The binder covers a patch on the proteic killer suppression protein from Raineyella that spans the face of a helix, a second helical stretch with its following loop, and a nearby strand and loop. The surface mixes arginines with leucines, a proline and exposed backbone. The binder is a nanobody, which reaches it with all three CDR loops and part of its framework.

The target sequence is: MRAVDKRLERLANDDAARTKQLGAQAARRLLLRINELKSCSSEAELRAGPGNWHPVLHDWPGCLAGRVSGDFRIIVELMNDGEPYWLIKEIGHAYEH

The starting nanobody is: QVQLQESGGGLVQPGGSLRLSCAASGSVSGFDEGGWYRQAPGKQREPVAISADNLPPYYAEPVKGRFTISRDNAQNKVYLQMNSLKPEDTAVYYCWLVPYTSTKVSWGQGTQVTVSS

Co-folded model of the target and the binder:
């Protein structure tokens, strides 16, 4: 599992940063989504688990979105660079444009 | 430790209704997310419905308009009302929830739902 920038990597890996930026409830849900990513190696497996992981066809083609809060999502893409891994592309307003 | 007990499964004819209930016990004082998954013979477990605080419920496409998820946070229960049941709904239904006191998903052992003539 990787992130496109250091801010997203910190949100994925630092409990204090999540809570400070997102508040307690959204930080908990983000941690659940992160743990789901660490335990799944395919889109089918991820979508079969909790988190309401679903495609975001127009804004994020080829990506899945997981629920974090009312208008916050985590956006990921399954990458293959010799081995499969999840790339975190956004944590925030998934349809804010 | 949290323990989940499903109830309300059984045998029902097509077009019938069932109400599944899931009760959490142990070290639990409310929960954030909870829902239902199902697994039919020879298939992977799939989502059915998901409830979470301050979010609209999610329903899988095959069950939209027929199934309704509800919750009682004070009693640590989640429910699934299943109407207009079809043979394709035959599966073991598993409840799951995430207590506010945990960062892990708790799963029940499942309840059988059989829809057959």
């Amino acid at each position: 599992m990787r992130a496109v920038d250091k801010r997203l990597e910190r949100l994925a890996n630092d409990d204090a940063a999540r809570t400070k930026q997102l508040g307690a409830q959204a930080a908990r849900r983000l941690l659940l989504r992160i743990n789901e990513l660490k335990s799944c190696s395919s889109e089918a497996e991820l979508r079969a688990g909790p988190g309401n992981w679903h495609p975001v066809l127009h804004d994020w083609p080829g990506c899945l979105a997981g629920r974090v809060s009312g208008d916050f999502r985590i956006i990921v893409e399954l990458m293959n660079d010799g081995e499969p891994y999840w790339l975190i592309k956004e944590i925030g307003h998934a349809y804010e444009h | 430790q949290v323990q989940l007990q499903e109830s309300g499964g059984g045998l029902v004819q097509p077009g019938g209704s069932l109400r599944l209930s899931c009760a959490a016990s142990g070290s639990v004082s409310g929960f954030d997310e909870g829902g239902w998954y199902r697994q039919a013979p020879g298939k992977q477990r799939e989502p059915v419905a998901i409830s979470a605080d301050n979010l609209p419920p999610y329903y899988a496409e095959p069950v939209k308009g027929r199934f309704t998820i509800s919750r009682d946070n004070a009693q640590n229960k989640v429910y699934l009302q299943m109407n207009s049941l079809k043979p394709e709904d035959t599966a073991v239904y598993y409840c799951w929830l995430v207590p506010y006191t945990s960062t892990k998903v708790s799963w029940g052992q499942g309840t059988q739902v059989t829809v057959s003539s």

Residues are numbered sequentially along each chain, without an antibody numbering scheme. All structures and outcomes here are computed predictions, and none has been checked in the lab.

At the start, CDR1 faces the target's Arg29 and Arg33, and CDR2 stretches from Gln25 to Arg67 and the loop beyond. CDR3 lies against the target's Arg28, Leu31 and Leu32, and joins the framework in covering Pro50. Each trial edits the best design so far, called the working design, and is compared with it.

What does Y100N do to CDR3, where the backbone of Tyr100 hydrogen bonds to the target's Arg28? The variant ranks worse, and it cannot be placed on the target with confidence. Asparagine has the same backbone atoms to offer, so the aromatic ring may contribute something of its own, perhaps by supporting the loop.

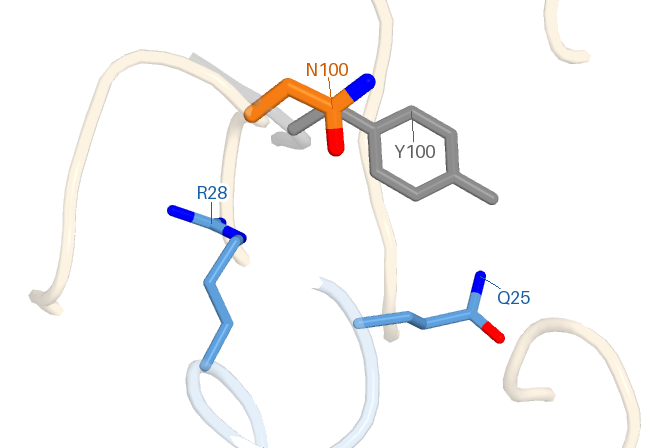
Y100N is shown near target Gln25 and Arg28, with the old side chain in gray, the new one in orange and the target's residues in blue. Dashes in these pictures mark polar contacts in a single prediction; the text goes by what most predictions agree on, which may be fewer bonds.

How does D32S+N54K+S102T fare? The binder's Asp32 rests against target Arg29 in a salt bridge, Asn54 hydrogen bonds to target Gln25, and the Ser102 backbone bonds to target Arg28. The calculation disfavors the combination and yields no reliable complex. Removing an acid and adding a lysine plausibly suits these arginines poorly, though the trial cannot separate the edits.

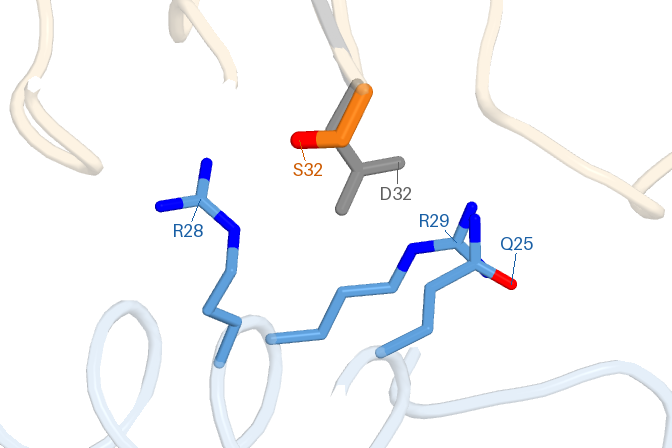
D32S is laid onto the earlier design's pose, beside target Gln25, Arg28 and Arg29.

What about E33W+W96V+S102Y? This replaces the binder's Glu33, salt-bridged to target Arg33, along with Trp96, which lies against target Pro50, and Ser102, with its backbone bond to Arg28. Predicted binding is weaker. The binding geometry is uncertain, and the lost charge, the lost ring over the proline or the added bulk could each be responsible.

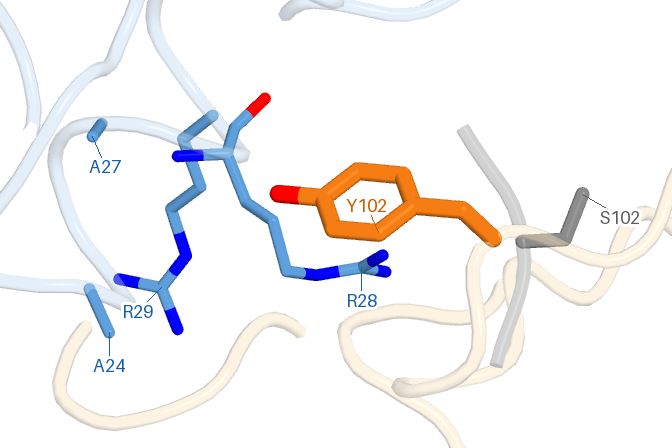
S102Y is overlaid on the earlier pose, with target Ala24, Ala27, Arg28 and Arg29.

Does a single methyl group matter? T103S removes one from CDR3's Thr103, which touches the target's Leu31. The design ranks worse, with no dependable pose to inspect. A reasonable inference is that position 103 needs nonpolar surface to set against the helix, and serine supplies too little.

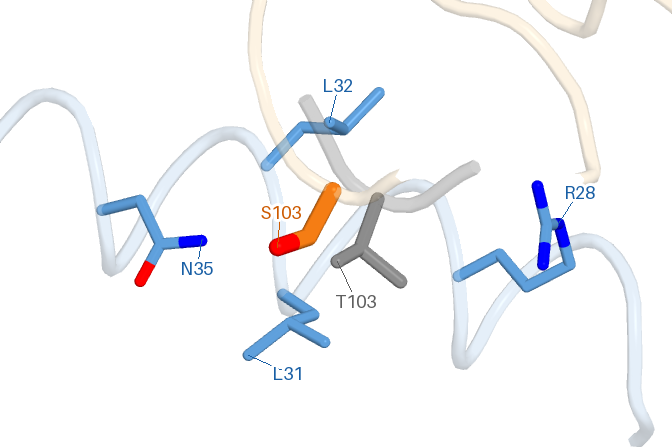
T103S appears with target Arg28, Leu31, Leu32 and Asn35.

What happens with L55R+P56L+Y100D? In CDR2, Leu55 nestles among the target's Arg29, Arg67, Ser69 and Gly70, and the Pro56 backbone bonds to Arg67, while Tyr100 in CDR3 has its backbone bond to Arg28. The set is disfavored by the calculation, and its contacts cannot be read reliably. An arginine between two target arginines probably meets repulsion, but losing the rigid proline or the tyrosine ring could also cost something.

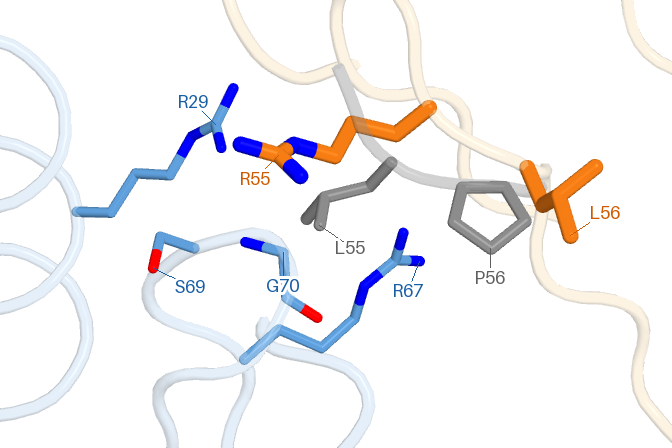
L55R and P56L are laid onto the earlier pose, among target Arg29, Arg67, Ser69 and Gly70.

And if Leu55 alone changes at that site, through L55T? The variant ranks worse and finds no convincing position on the target. Threonine is shorter and uncharged, so it likely gives up leucine's packing while offering the arginines little in return.

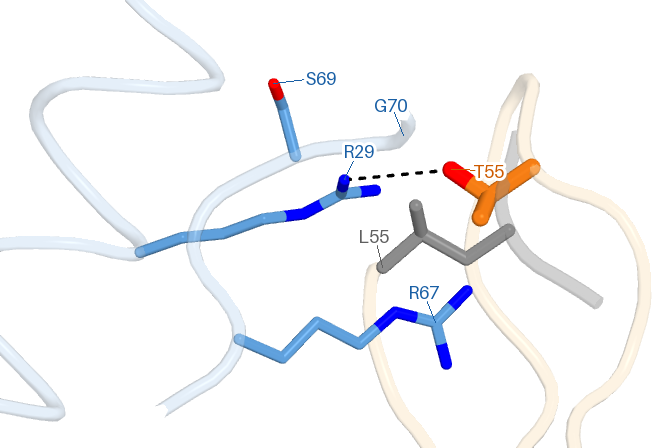
L55T is shown with target Arg29, Arg67, Ser69 and Gly70.

How does T103W do, putting the largest side chain where the binder's Thr103 meets target Leu31? Predicted binding is stronger, and this becomes the working design. Trp103 lies against the target's Arg28 and Leu32. Elsewhere, the binder's Asp32 and Asp53 gain hydrogen bonds to target Gln25, while Pro99 and Ser102 lose their backbone bonds to target Arg28. The broad indole ring probably helps by covering both a leucine and the nonpolar stem of an arginine.

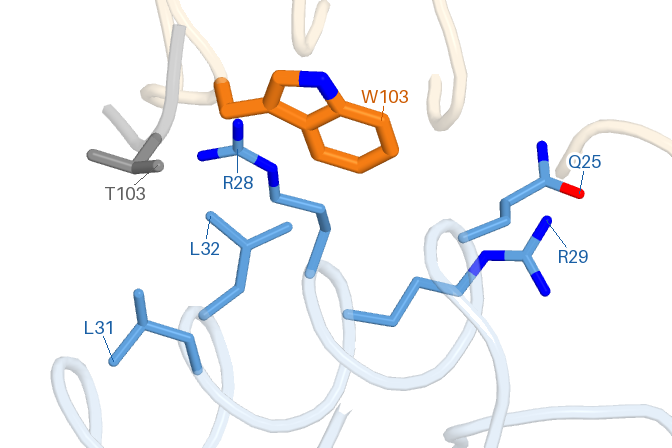
T103W is shown beside target residues including Arg28, Leu31 and Leu32.

What does W103Q do, setting glutamine where that ring meets target Arg28 and Leu32? The design ranks far worse, and no trustworthy complex emerges. Glutamine has reach but is flexible and polar, which suggests that broad nonpolar surface is what counts here. Trp103 stays.

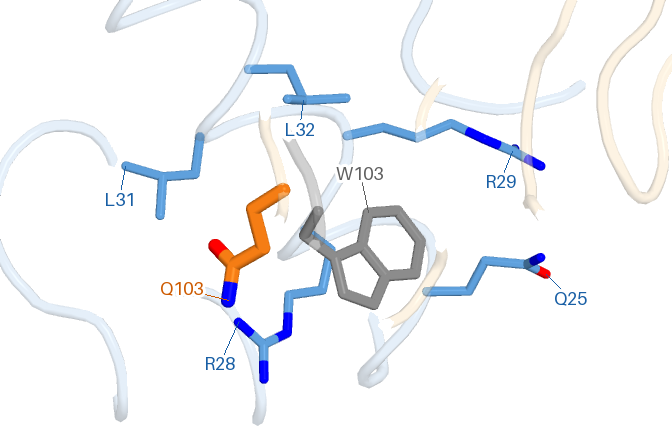
W103Q is overlaid on the earlier pose, near target Arg28, Leu31 and Leu32.

What comes of L55E+V98Y+K104A? In the working design, Leu55 touches the target's Arg29, Arg67 and Ser69. In CDR3, Val98 touches target Leu32, and Lys104 has no lasting contact. The calculation favors this combination, so all three edits join T103W in the working design.

Glu55 forms a salt bridge with target Arg29, rests on Ser69 and hydrogen bonds to the Gly70 backbone. Tyr98 keeps the contact with target Leu32, extends to Pro50 and hydrogen bonds to Glu36. The binder's Asp32 gains a salt bridge to target Arg28 and packing against Arg29, and framework Gln44 meets target Ala44, although Asp32 and Asp53 let go of target Gln25. Better charge matching and the longer reach of tyrosine are both plausible causes. Even removing the lysine could help near a positive surface, so no single edit can take the credit.

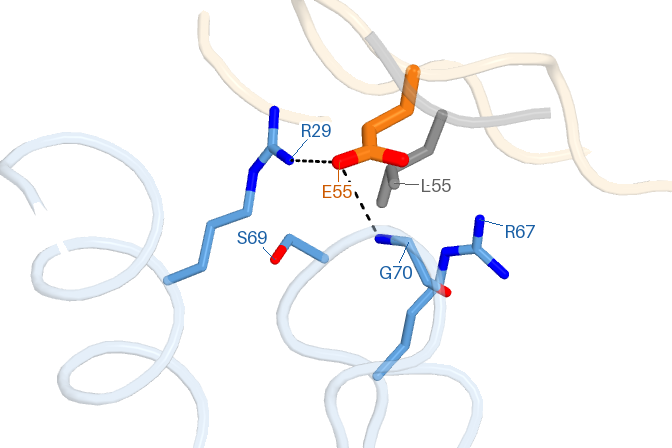
L55E appears among target Arg29, Arg67, Ser69 and Gly70.

Does CDR3 respond to P99A? In the current model, the Pro99 backbone again bonds to the target's Arg28. The ranking is about the same, and the working design keeps its proline. Alanine makes the same bond, so the proline ring seems unnecessary for holding it in place.

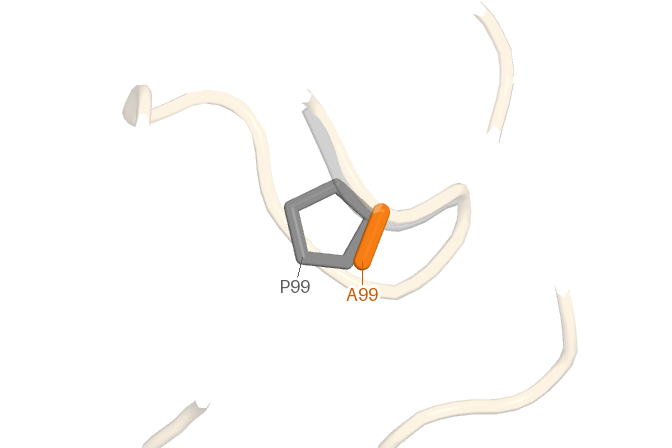
P99A is shown with no target residue close enough to be drawn.

Where does A52S+Y98H+S102V land? The binder's Ala52, in CDR2, only grazes target Arg29. Tyr98 engages target Leu32, Pro50 and Glu36, and Ser102 has regained its backbone bond to Arg28. Predicted binding is much weaker.

His98 retains only target Leu32, whereas Ser52 brushes Arg29 and Arg67, and Val102 preserves the backbone bond. The binder's Asp32 trades its Arg28 salt bridge for a bond to Gln25, and framework Gln44 and Arg45 lose contact with target Ala48. The shorter reach of histidine is a natural suspect, though it is not tested alone.

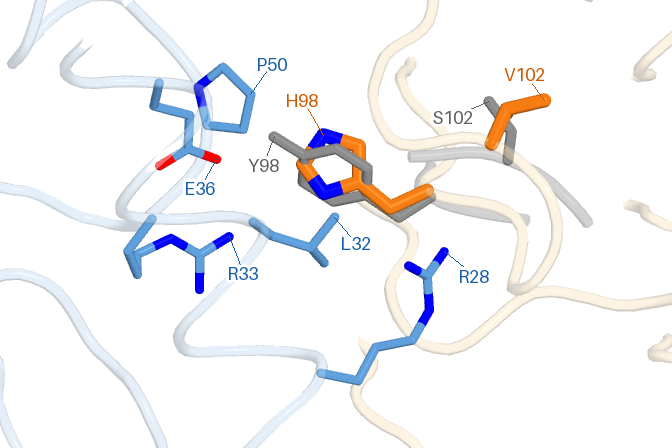
Y98H and S102V are shown with target Arg28, Leu32, Arg33, Glu36 and Pro50.

What is the effect of E33A, given that CDR1's Glu33 leans on target Arg29 and forms a salt bridge with target Arg33? It is heavily disfavored by the calculation, leaving the nanobody without a well-defined placement. As a lone edit, it points directly to this glutamate, whose charge probably anchors CDR1 to the helix.

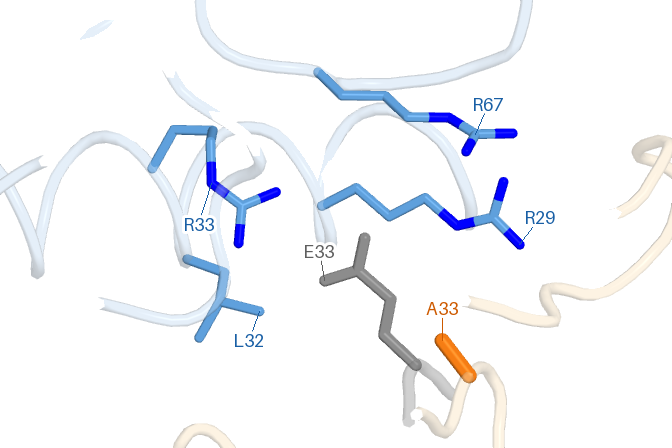
E33A appears with target Arg29, Leu32, Arg33 and Arg67.

How does S102T behave by itself, at a binder residue that meets target Arg28 through its backbone? Predicted binding is essentially unchanged, and Ser102 stays. Threonine keeps the bond, while the binder's Gln44 slips away from target Ala44. This hints that the other edits drove the result of D32S+N54K+S102T, although the working design has changed since then.

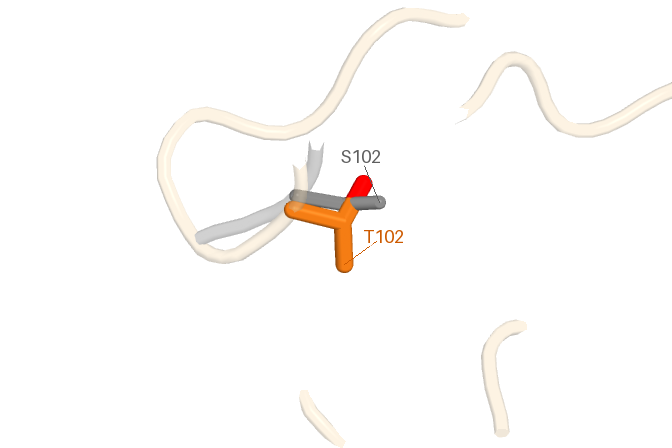
S102T is shown without target residues, as none lies close enough.

What if D32L+E33I+Y98L makes three positions purely hydrocarbon? The binder's Asp32 pairs with target Arg28 and Arg29, Glu33 pairs with target Arg33, and Tyr98 spans target Leu32, Pro50 and Glu36. The variant ranks far worse, and its pose is unresolved. These replacements can form neither salt bridges nor side-chain hydrogen bonds. Judging from E33A, losing the glutamate could explain much of the drop.

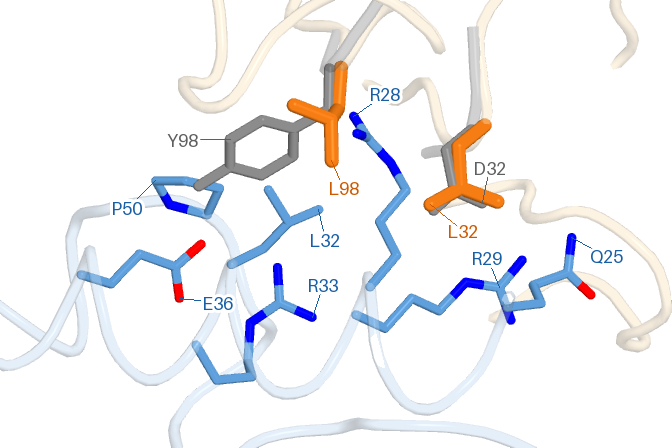
D32L and Y98L are laid onto the earlier pose, with target residues including Arg28, Arg29, Leu32, Glu36 and Pro50.

How about N54G+Y98D+W103I? Here the binder's Asn54 bonds to target Gln25, Tyr98 holds the contacts just described, and Trp103 covers target Arg28, Leu31 and Leu32. The calculation strongly disfavors the set.

Gly54 and Ile103 make no persistent contact, and Asp98 only skims target Arg28 and Leu32. Framework Tyr37 loses its hold on target Gly49, and Asp32 stops packing against target Arg29, though Glu33 gains a salt bridge to target Arg67. Stripping both aromatic rings from CDR3 is the likely problem. An acid may also be misplaced at position 98, which faces a leucine and a glutamate.

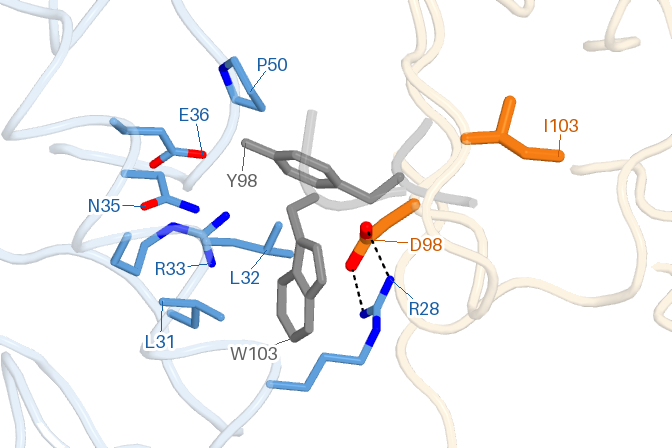
Y98D and W103I appear with target residues including Arg28, Leu31, Leu32, Glu36 and Pro50.

Does it matter if D53N neutralizes CDR2's Asp53, whose backbone bonds to the target's Arg29? The two designs rank about level, so the edit is not carried forward. Asn53 keeps the backbone bond, which may be why the charge is dispensable. The binder's Asp32 loses its salt bridge to target Arg28 and its packing against Arg29, and Asn54 loses target Gln25. The contacts do not explain why those losses cost so little.

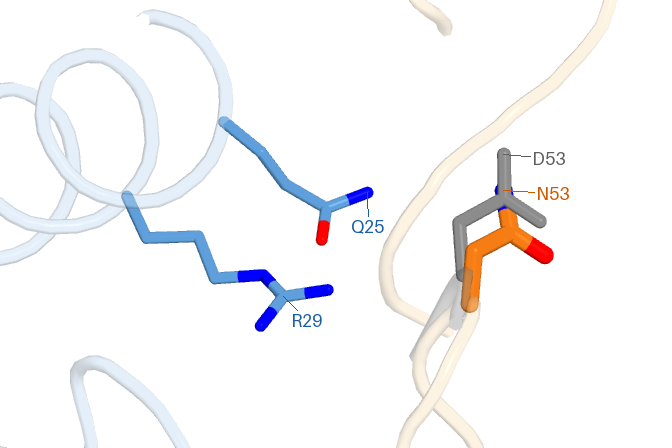
D53N is shown beside target Gln25 and Arg29.

What does A52Y do, placing a large ring where the binder's Ala52 scarcely reaches target Arg29? It ranks better and enters the working design. Tyr52 packs against the target's Arg29 and Arg67, and the binder's Glu33 adds a salt bridge to Arg29, while Asn54 loses its bond to target Gln25. The ring probably fills space that alanine leaves open, and aromatic faces are generally good partners for arginine.

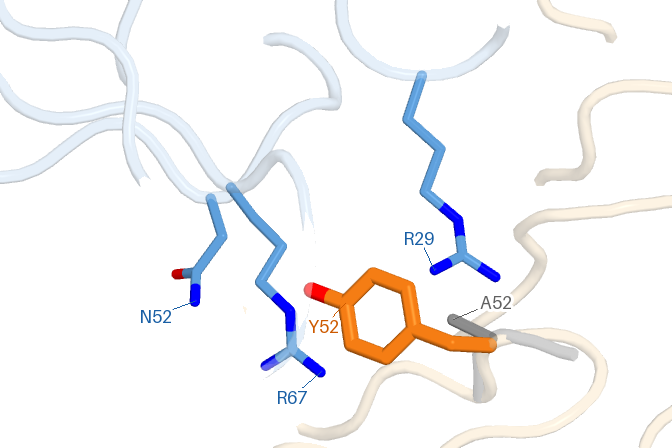
A52Y is shown with the target's Arg29, Asn52 and Arg67.

The best design overall carries A52Y+L55E+V98Y+W103 and Ala104, the last two coming from T103W and K104A. It ranks far better than the start, and its interface is predicted with moderate confidence.

Its sequence is: QVQLQESGGGLVQPGGSLRLSCAASGSVSGFDEGGWYRQAPGKQREPVAISYDNEPPYYAEPVKGRFTISRDNAQNKVYLQMNSLKPEDTAVYYCWLYPYTSWAVSWGQGTQVTVSS

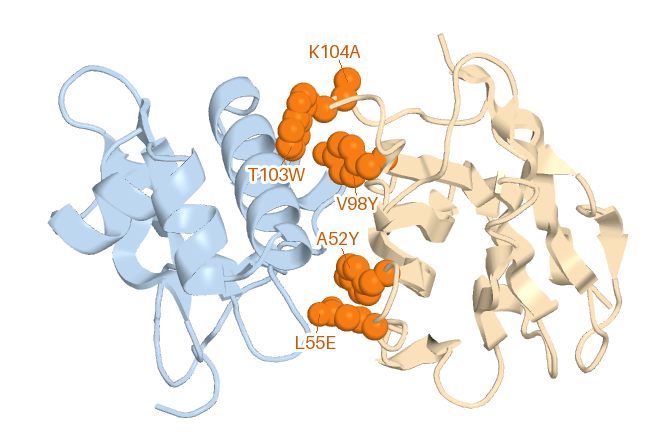
The whole final complex has the target in pale blue and the binder in pale orange, with side chains that differ from the start as orange spheres.

Against this target, the predictions favor acids placed where their side chains reach arginines. In the final model, the binder's Asp32 pairs with target Arg29, Glu33 with Arg29 and Arg33, and Glu55 with Arg29 and Arg67. The evidence is firmest for Glu33, since Asp32 is removed and Glu55 introduced only alongside other edits.

They also favor large aromatic side chains. The binder's Trp103, over target Arg28, Leu31 and Leu32, and Tyr52, against target Arg29 and Arg67, each have support from single edits, as does keeping Tyr100 by Arg28. Tyr98 appears well suited to target Leu32, Pro50 and Glu36, though it is never isolated. The binder's Tyr37, Trp96, Val105 and Trp107 cover the target's loop around Gly49 and Pro50, a part of the interface these trials leave mostly unexplored.

Binder positions 53, 99 and 102 make contact through backbone and tolerate the modest single edits tried. The changes to avoid, according to the predictions, are removing the acid at position 33, shrinking the aromatic side chains and putting a short, neutral residue at 55. Adding positive charge near the target's arginines is probably unfavorable too.